# A nanobody against a DUF3775 domain-containing protein

The starting design is a 114-residue nanobody that sits against the helices and loops of a DUF3775 domain-containing protein from Boseongicola sp., using all three CDR loops and part of its framework. Every structure here is predicted, and the binding calls are computed from those models rather than measured.

Target: MLDISTGKIVRVIFLSREYGPESTHLTDYISGLNEDEQIGLVALMWVGRETFGADELAEAKQTAREEATAPTEQYLSGIPSLAEYLEDGLDALGIDVADAEDHM

Starting design: QVQLVETGGGLVQPGGSLRLSCTASGFTSGKRAMTWYRQAPGKQRELVAVIIRDSTTINYTDSVRGRFTISRDNTKNMVYLQMNSLKPEDTAVYYCNVIYSNSWGQGTQVTVSS

The two are predicted to dock like this:
Amino acid sequence: MLDISTGKIVRVIFLSREYGPESTHLTDYISGLNEDEQIGLVALMWVGRETFGADELAEAKQTAREEATAPTEQYLSGIPSLAEYLEDGLDALGIDVADAEDHM
Amino acid sequence: QVQLVETGGGLVQPGGSLRLSCTASGFTSGKRAMTWYRQAPGKQRELVAVIIRDSTTINYTDSVRGRFTISRDNTKNMVYLQMNSLKPEDTAVYYCNVIYSNSWGQGTQVTVSS
Repeated sequence: MLDISTGKIVRVIFLSREYGPESTHLTDYISGLNEDEQIGLVALMWVGRETFGADELAEAKQTAREEATAPTEQYLSGIPSLAEYLEDGLDALGIDVADAEDHM
Repeated sequence: QVQLVETGGGLVQPGGSLRLSCTASGFTSGKRAMTWYRQAPGKQRELVAVIIRDSTTINYTDSVRGRFTISRDNTKNMVYLQMNSLKPEDTAVYYCNVIYSNSWGQGTQVTVSS
């Protein structure tokens, strides 16, 4: 379980594409998420980047919690393909985002 | 300051082997999840391998699985990538890093050409 809603993930994808990496729009939004949501976002990106398999989501979340040496918004906003990795992660987990994008 | 220096690249023929080394300073790499990435000209940097602390989990991208082996020597604070059965498609600059980082060193060039 990601511990972050699909709607919030879609918002991160949108902000990353619309404003680019390291934008204050992206970093402010991520910094406002709670710790579990931020961990879920990192783990999802790692699944999308194939650092972990889709069946290893729990280990990815534990690794994100243990390895964090910088604020999550600082780490994620520095990833140029963040939006694509998050989308690939959702695909790997079988999560449909079409309805979330329609409702904002 | 955390620093990672990649060495061991070079020119090899298809089917050849190289061993890349990653020397860590400013931290203990054996306590961290460590990665190898590569970037070919005009392409995005892509994951090659990851080794989680305690070496209990090791993952590889599909294109290198069975040919490359990530390992570490904690007494030397080093991480390695053994690359066998090299193909022209493996030509890239190779980088090591901790898993939770966007800061990259200069990398080491691997060129596979006949």

Numbering runs sequentially along each chain, without an antibody scheme. CDR3 rests on a largely aromatic target patch around Trp46 and Tyr75, while CDR1 and CDR2 face the target's acidic Glu56, Glu59, Glu66 and Glu67. Substituted residues always belong to the nanobody, and the partners they contact to the target. Each design is built from and compared with the current lead, initially the starting design.

## p.Ile99His + p.Ser101Ile

In CDR3, Ile99 packs against the target's Trp46, Thr51, Phe52, Thr63 and Glu67, while Ser101 grazes Tyr75. The variant shows a large predicted loss in affinity. No reliable pose emerges, but polar histidine may suit this largely nonpolar site poorly.

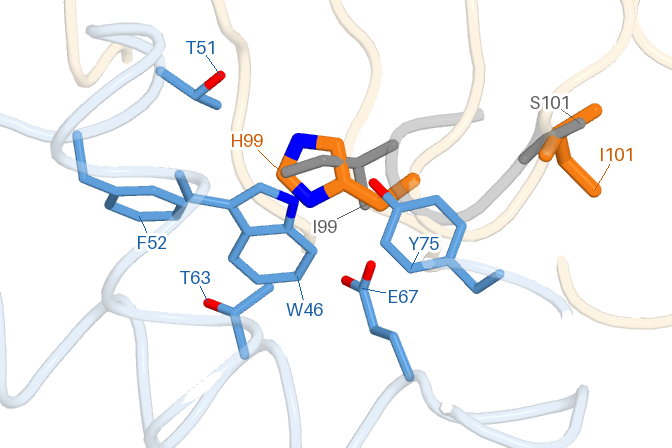
The p.Ile99His + p.Ser101Ile site near Trp46, Phe52 and Tyr75, with old side chains gray, new ones orange and target residues blue. These views use one predicted model apiece and draw its polar contacts as dashes; the text counts only contacts that most of the models share.

## p.Asn59Ser + p.Asn102Gln

Asn59 in CDR2 hydrogen-bonds to Glu56 and the Thr51 backbone, and Asn102 in CDR3 to the Tyr75 backbone. The modelled interface binds far worse. Its placement is uncertain, though these bonds may depend on asparagine's exact reach.

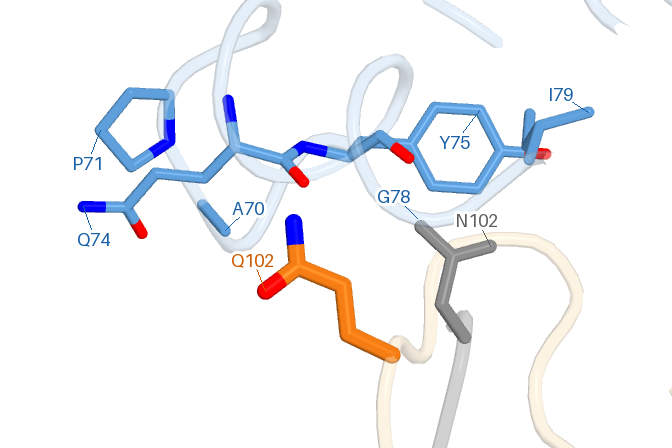
The p.Asn102Gln site beside the target's Gln74, Tyr75 and Gly78.

## p.Ile99Val + p.Ser101Arg

Ile99 lies against Trp46 and Phe52, with Ser101 at the edge of Tyr75. In silico, this looks like a downgrade. No dependable pose shows whether the smaller valine or the bulky, charged arginine is responsible.

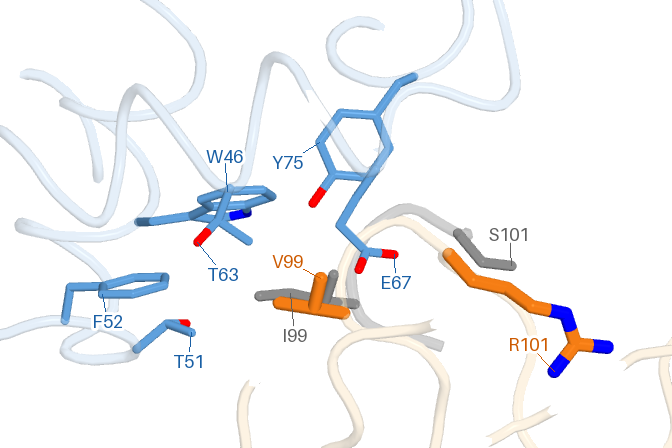
The p.Ile99Val + p.Ser101Arg site with the target's Trp46, Phe52 and Tyr75.

## p.Arg32Ser + p.Asn59Tyr

Arg32 in CDR1 forms a salt bridge with Glu67, and Asn59 bonds to Thr51 and Glu56. The pair is predicted to hurt binding badly. The model settles on no clear pose; tyrosine may be too large for asparagine's niche.

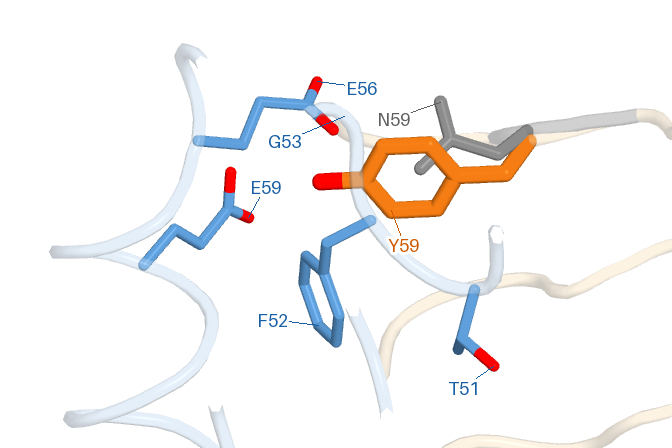
The p.Asn59Tyr variant laid onto the earlier design's pose, near the target's Thr51 and Glu56.

## p.Arg32Tyr + p.Arg53Lys

Arg32 pairs with Glu67, and Arg53 in CDR2 with Glu66. The computed call is improved binding, and this design becomes the current lead. Lys53 keeps its salt bridge, while Tyr32 packs on Glu67. The nanobody's Tyr100 gains a backbone hydrogen bond to Thr69, as Ala33 and Ile99 stop packing on Glu67. The salt bridge at 32 thus appears dispensable, though neither substitution can be credited alone.

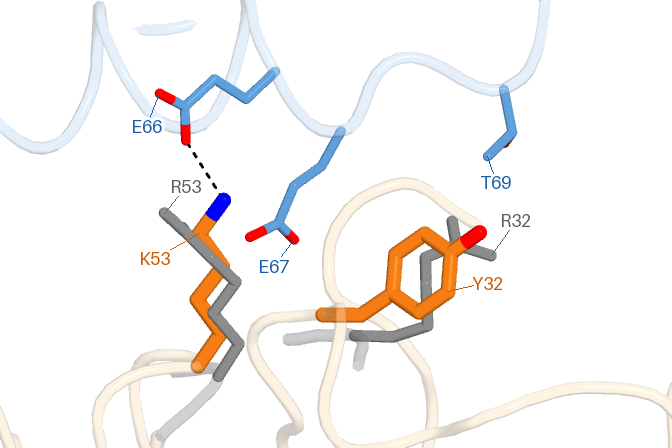
The p.Arg32Tyr + p.Arg53Lys site with the target's Glu66, Glu67 and Thr69.

## p.Tyr32Phe + p.Tyr100Trp

Tyr32 rests on Glu67, and Tyr100 in CDR3 on Val42, Trp46, Glu67, Ala68 and Tyr75. Predicted affinity falls. Phe32 adds contact with Thr69. Trp100 reaches Ala64 and Ala70 but leaves Glu67, and Ile99 loses Thr63, so the larger ring may shift the loop unfavorably.

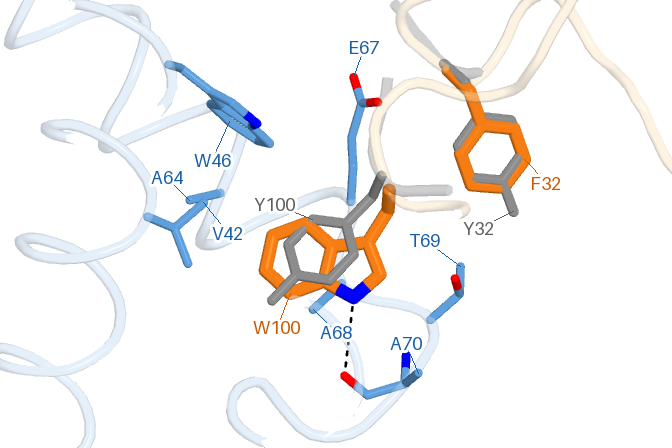
The p.Tyr32Phe + p.Tyr100Trp site with the target's Trp46, Glu67 and Ala70.

## p.Ala33Ser + p.Ile99Leu

Ala33 in CDR1 bonds to Glu67 through its backbone, and Ile99 packs on Trp46, Thr51, Phe52 and Thr63. The interface is predicted to bind far better, making this the current lead. Ser33 adds a side-chain hydrogen bond to Glu67, a natural pairing of hydroxyl and carboxylate. Leu99 keeps Trp46, Thr51 and a backbone bond to Tyr75, but releases Phe52 and Thr63, and Tyr32 eases off Glu67. The new bond, an easier fit for leucine, or both could explain the gain.

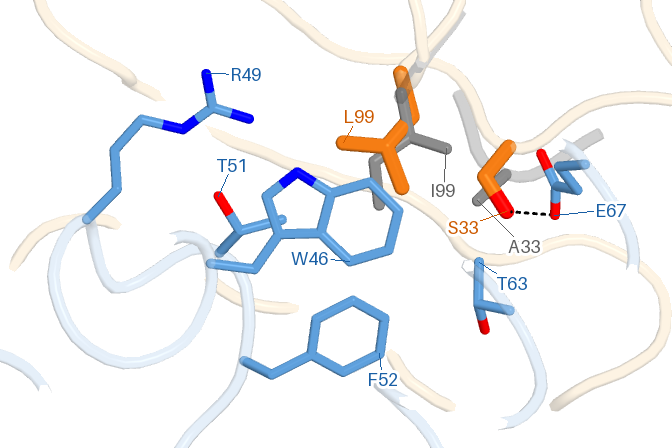
The p.Ala33Ser + p.Ile99Leu site with the target's Trp46, Thr51 and Glu67.

## p.Lys53Gly + p.Tyr100Gly

Lys53 pairs with Glu66, and Tyr100 packs on Trp46, Glu67, Ala68 and Tyr75. Computationally, this is a major downgrade. Gly53 hardly meets the target, Gly100 keeps only its backbone bond to Thr69, and Leu99 loses its bond to Tyr75. Removing both charge pairing and aromatic packing probably accounts for it.

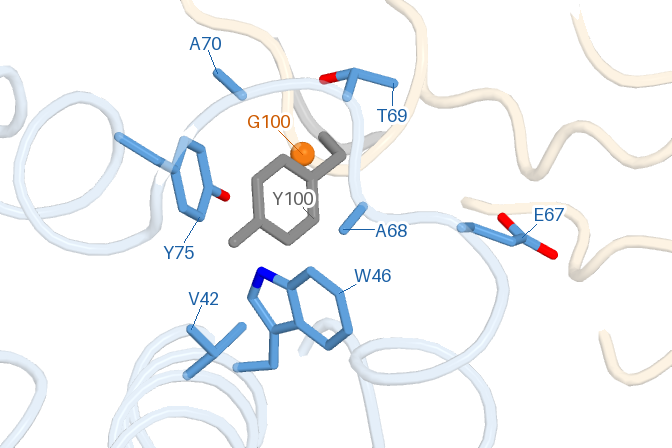
The p.Tyr100Gly site among the target's Trp46, Ala68 and Tyr75.

## p.Leu99Ala + p.Tyr100Phe

Leu99 and Tyr100 both press on Trp46. The pair seems, by prediction, to hurt binding severely. No trustworthy pose results; alanine may leave a gap, and phenylalanine lacks the hydroxyl that could bond to Thr72, as Tyr100 does in the starting design.

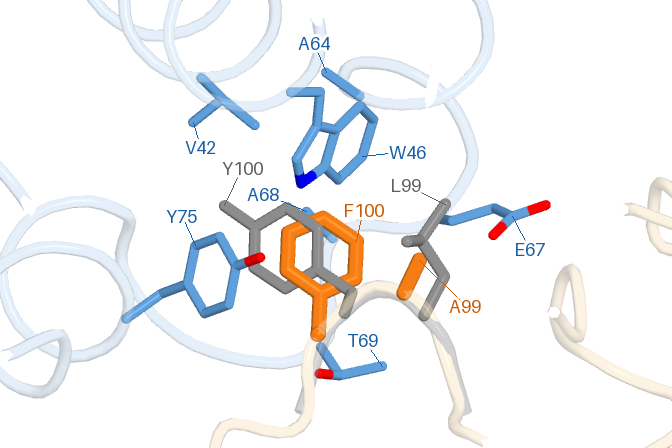
The p.Leu99Ala + p.Tyr100Phe site with the target's Trp46, Glu67 and Tyr75.

## p.Leu99Phe + p.Tyr100Pro

Besides packing on Trp46, Leu99 and Tyr100 make backbone bonds to Tyr75 and Thr69, respectively. Computed binding is greatly weakened. The pose is unresolved, but phenylalanine may crowd the site, and proline offers neither an aromatic ring nor a backbone NH.

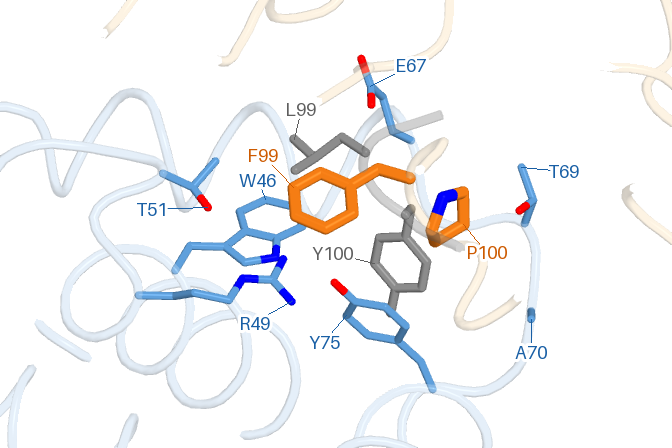
The p.Leu99Phe + p.Tyr100Pro site with the target's Trp46, Thr69 and Tyr75.

## p.Tyr32Phe + p.Thr57Ile

Tyr32 now only brushes Glu67 and Thr69, while Thr57 in CDR2 hydrogen-bonds to Glu59. Predicted affinity is essentially unchanged, and the current lead stays. Phe32 remains peripheral, and Ile57 packs on Phe52, Glu56 and Glu59. That packing, with a Tyr100 bond to Thr72, may offset the bonds to Glu59 lost from both Thr57 and Ser55.

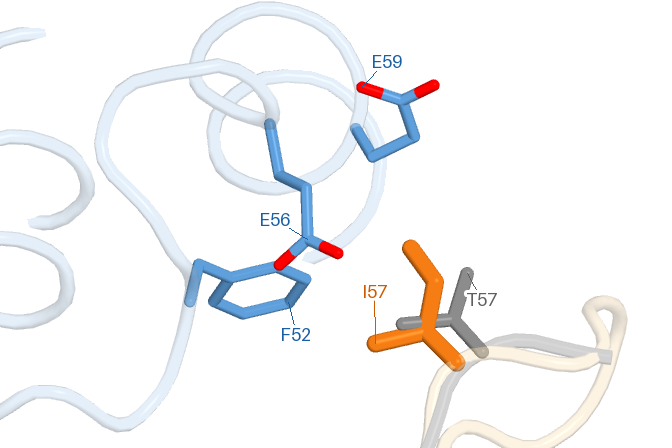
The p.Thr57Ile site beside the target's Phe52, Glu56 and Glu59.

## p.Tyr32Ser + p.Ser55Leu

Tyr32 skims Glu67 and Thr69, and Ser55 in CDR2 bonds to Glu59. The modelled interface binds much worse. Ser32 scarcely reaches Glu67, Leu55 finds no stable partner, and framework Tyr37 stops packing on the target's Arg49. These modest changes do not fully explain so large a drop.

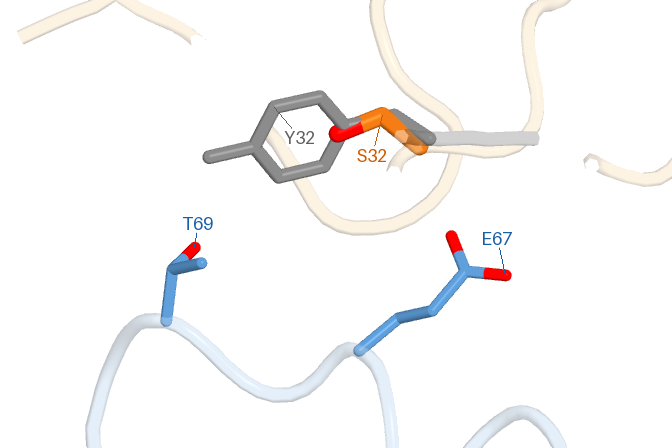
The p.Tyr32Ser site near the target's Glu67 and Thr69.

## p.Val50Phe + p.Tyr100Asp

Val50 in CDR2 packs on Thr51, and Tyr100 lies against Trp46, Glu67 and Tyr75. In silico, this looks like a steep downgrade. No convincing pose is found. Aspartate would bring negative charge near Glu67, and phenylalanine may crowd Thr51.

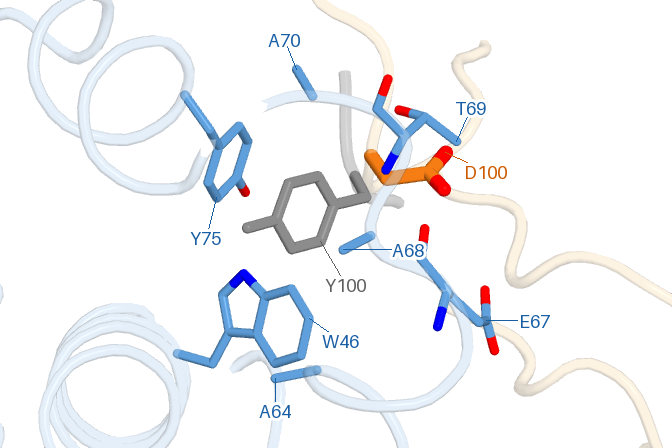
The p.Tyr100Asp variant laid onto the earlier design's pose, near the target's Trp46, Glu67 and Tyr75.

## p.Tyr32Phe + p.Ile52Tyr

Tyr32 sits lightly by Glu67 and Thr69, and Ile52 in CDR2 packs on the target's Phe52. The pair is expected to hurt binding. Phe32 packs on Thr69, while Tyr52 keeps the Phe52 contact and bonds to the Thr51 backbone. However, Val50 loses Thr51, and Ser55 and Thr57 lose their bonds to Glu59, suggesting that the ring displaces its neighbors.

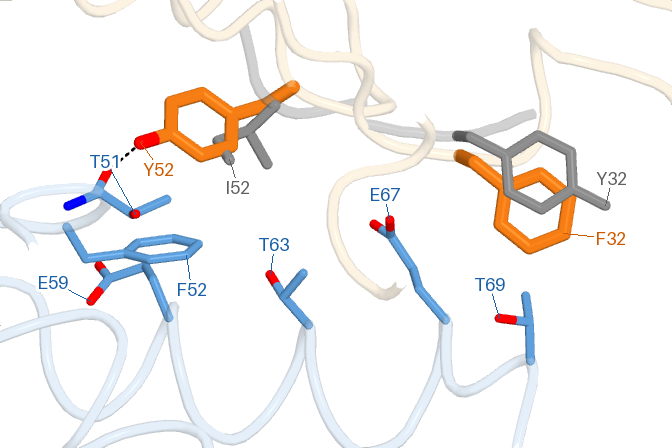
The p.Tyr32Phe + p.Ile52Tyr site with the target's Thr51, Phe52 and Thr69.

## p.Ser33Asn + p.Ser55Asn

Ser33 hydrogen-bonds to Glu67, and Ser55 to Glu59. The computed call is sharply weakened binding. Both asparagines make only glancing contact, and the bonds from Thr57 to Glu59 and Asn59 to Glu56 also disappear. Polarity alone seems insufficient; the longer amides may not fit where serine does.

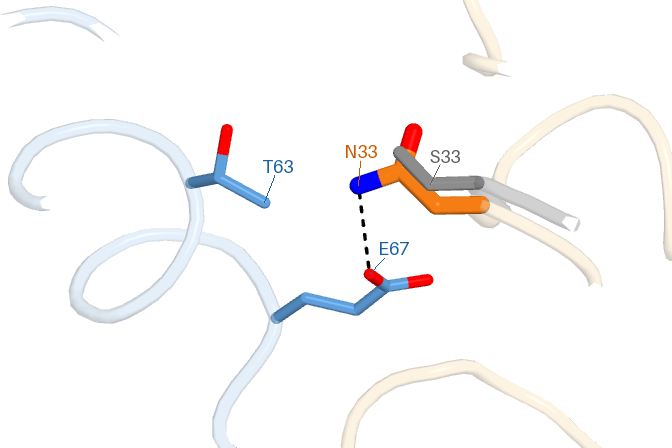
The p.Ser33Asn site near the target's Thr63 and Glu67.

## p.Lys53Ala + p.Asn102His

Lys53 pairs with Glu66 and packs on Glu67, while Asn102 packs on Tyr75 and bonds to its backbone. The variant shows a predicted loss in affinity. His102 preserves both Tyr75 interactions, whereas Ala53 merely brushes Glu67, so the missing salt bridge is the likelier cause.

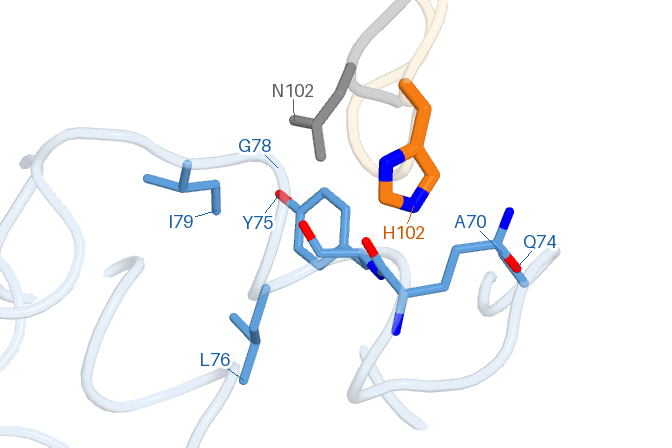
The p.Asn102His site beside the target's Gln74, Tyr75 and Gly78.

## p.Ser55Asp + p.Asn59Thr

Ser55 bonds to Glu59, and Asn59 to Glu56 and the Thr51 backbone. The interface is modelled to bind worse. Asp55 has no lasting contact, plausibly repelled by Glu59, and Thr59 keeps only the bond to Thr51. Extra contacts from Tyr32 and Tyr100 apparently do not compensate.

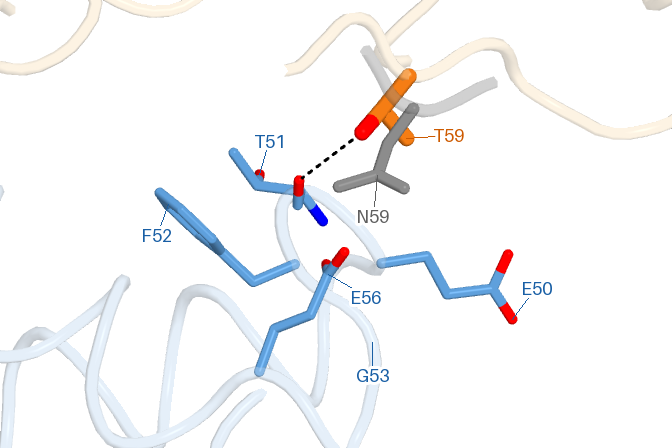
The p.Asn59Thr site near the target's Thr51, Phe52 and Glu56.

## The final design and what the target favors

The best design overall carries p.Arg32Tyr + p.Ala33Ser + p.Arg53Lys + p.Ile99Leu. It is predicted to bind far better than the starting design, with a confidently modelled interface.

Final design: QVQLVETGGGLVQPGGSLRLSCTASGFTSGKYSMTWYRQAPGKQRELVAVIIKDSTTINYTDSVRGRFTISRDNTKNMVYLQMNSLKPEDTAVYYCNVLYSNSWGQGTQVTVSS

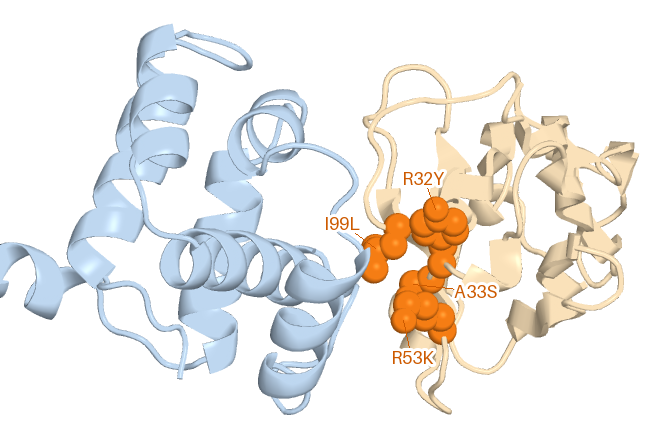
The whole final complex, with the target pale blue, the nanobody pale orange and side chains that differ from the start as orange spheres.

Because substitutions come in pairs, preferences at single positions remain inferences. The predictions favor a CDR3 anchor on the target's Trp46 and Tyr75, with a medium aliphatic leucine at 99, tyrosine at 100 and a hydrogen-bonding residue such as asparagine at 102. Along the acidic surface, they favor serine at 33 for Glu67, a positive charge at 53 for Glu66, serine at 55 for Glu59 and asparagine at 59 for Glu56 and Thr51. Compact hydrophobic residues at 50 and 52 suit the target's Thr51 and Phe52. There appears to be some latitude for tyrosine or phenylalanine at 32 and threonine or isoleucine at 57.

The models disfavor aspartate beside the target's glutamates, large rings at 50, 52, 59 or 99, and side chains trimmed away at 53, 99 or 100. Fit appears to matter more than the extent of contact.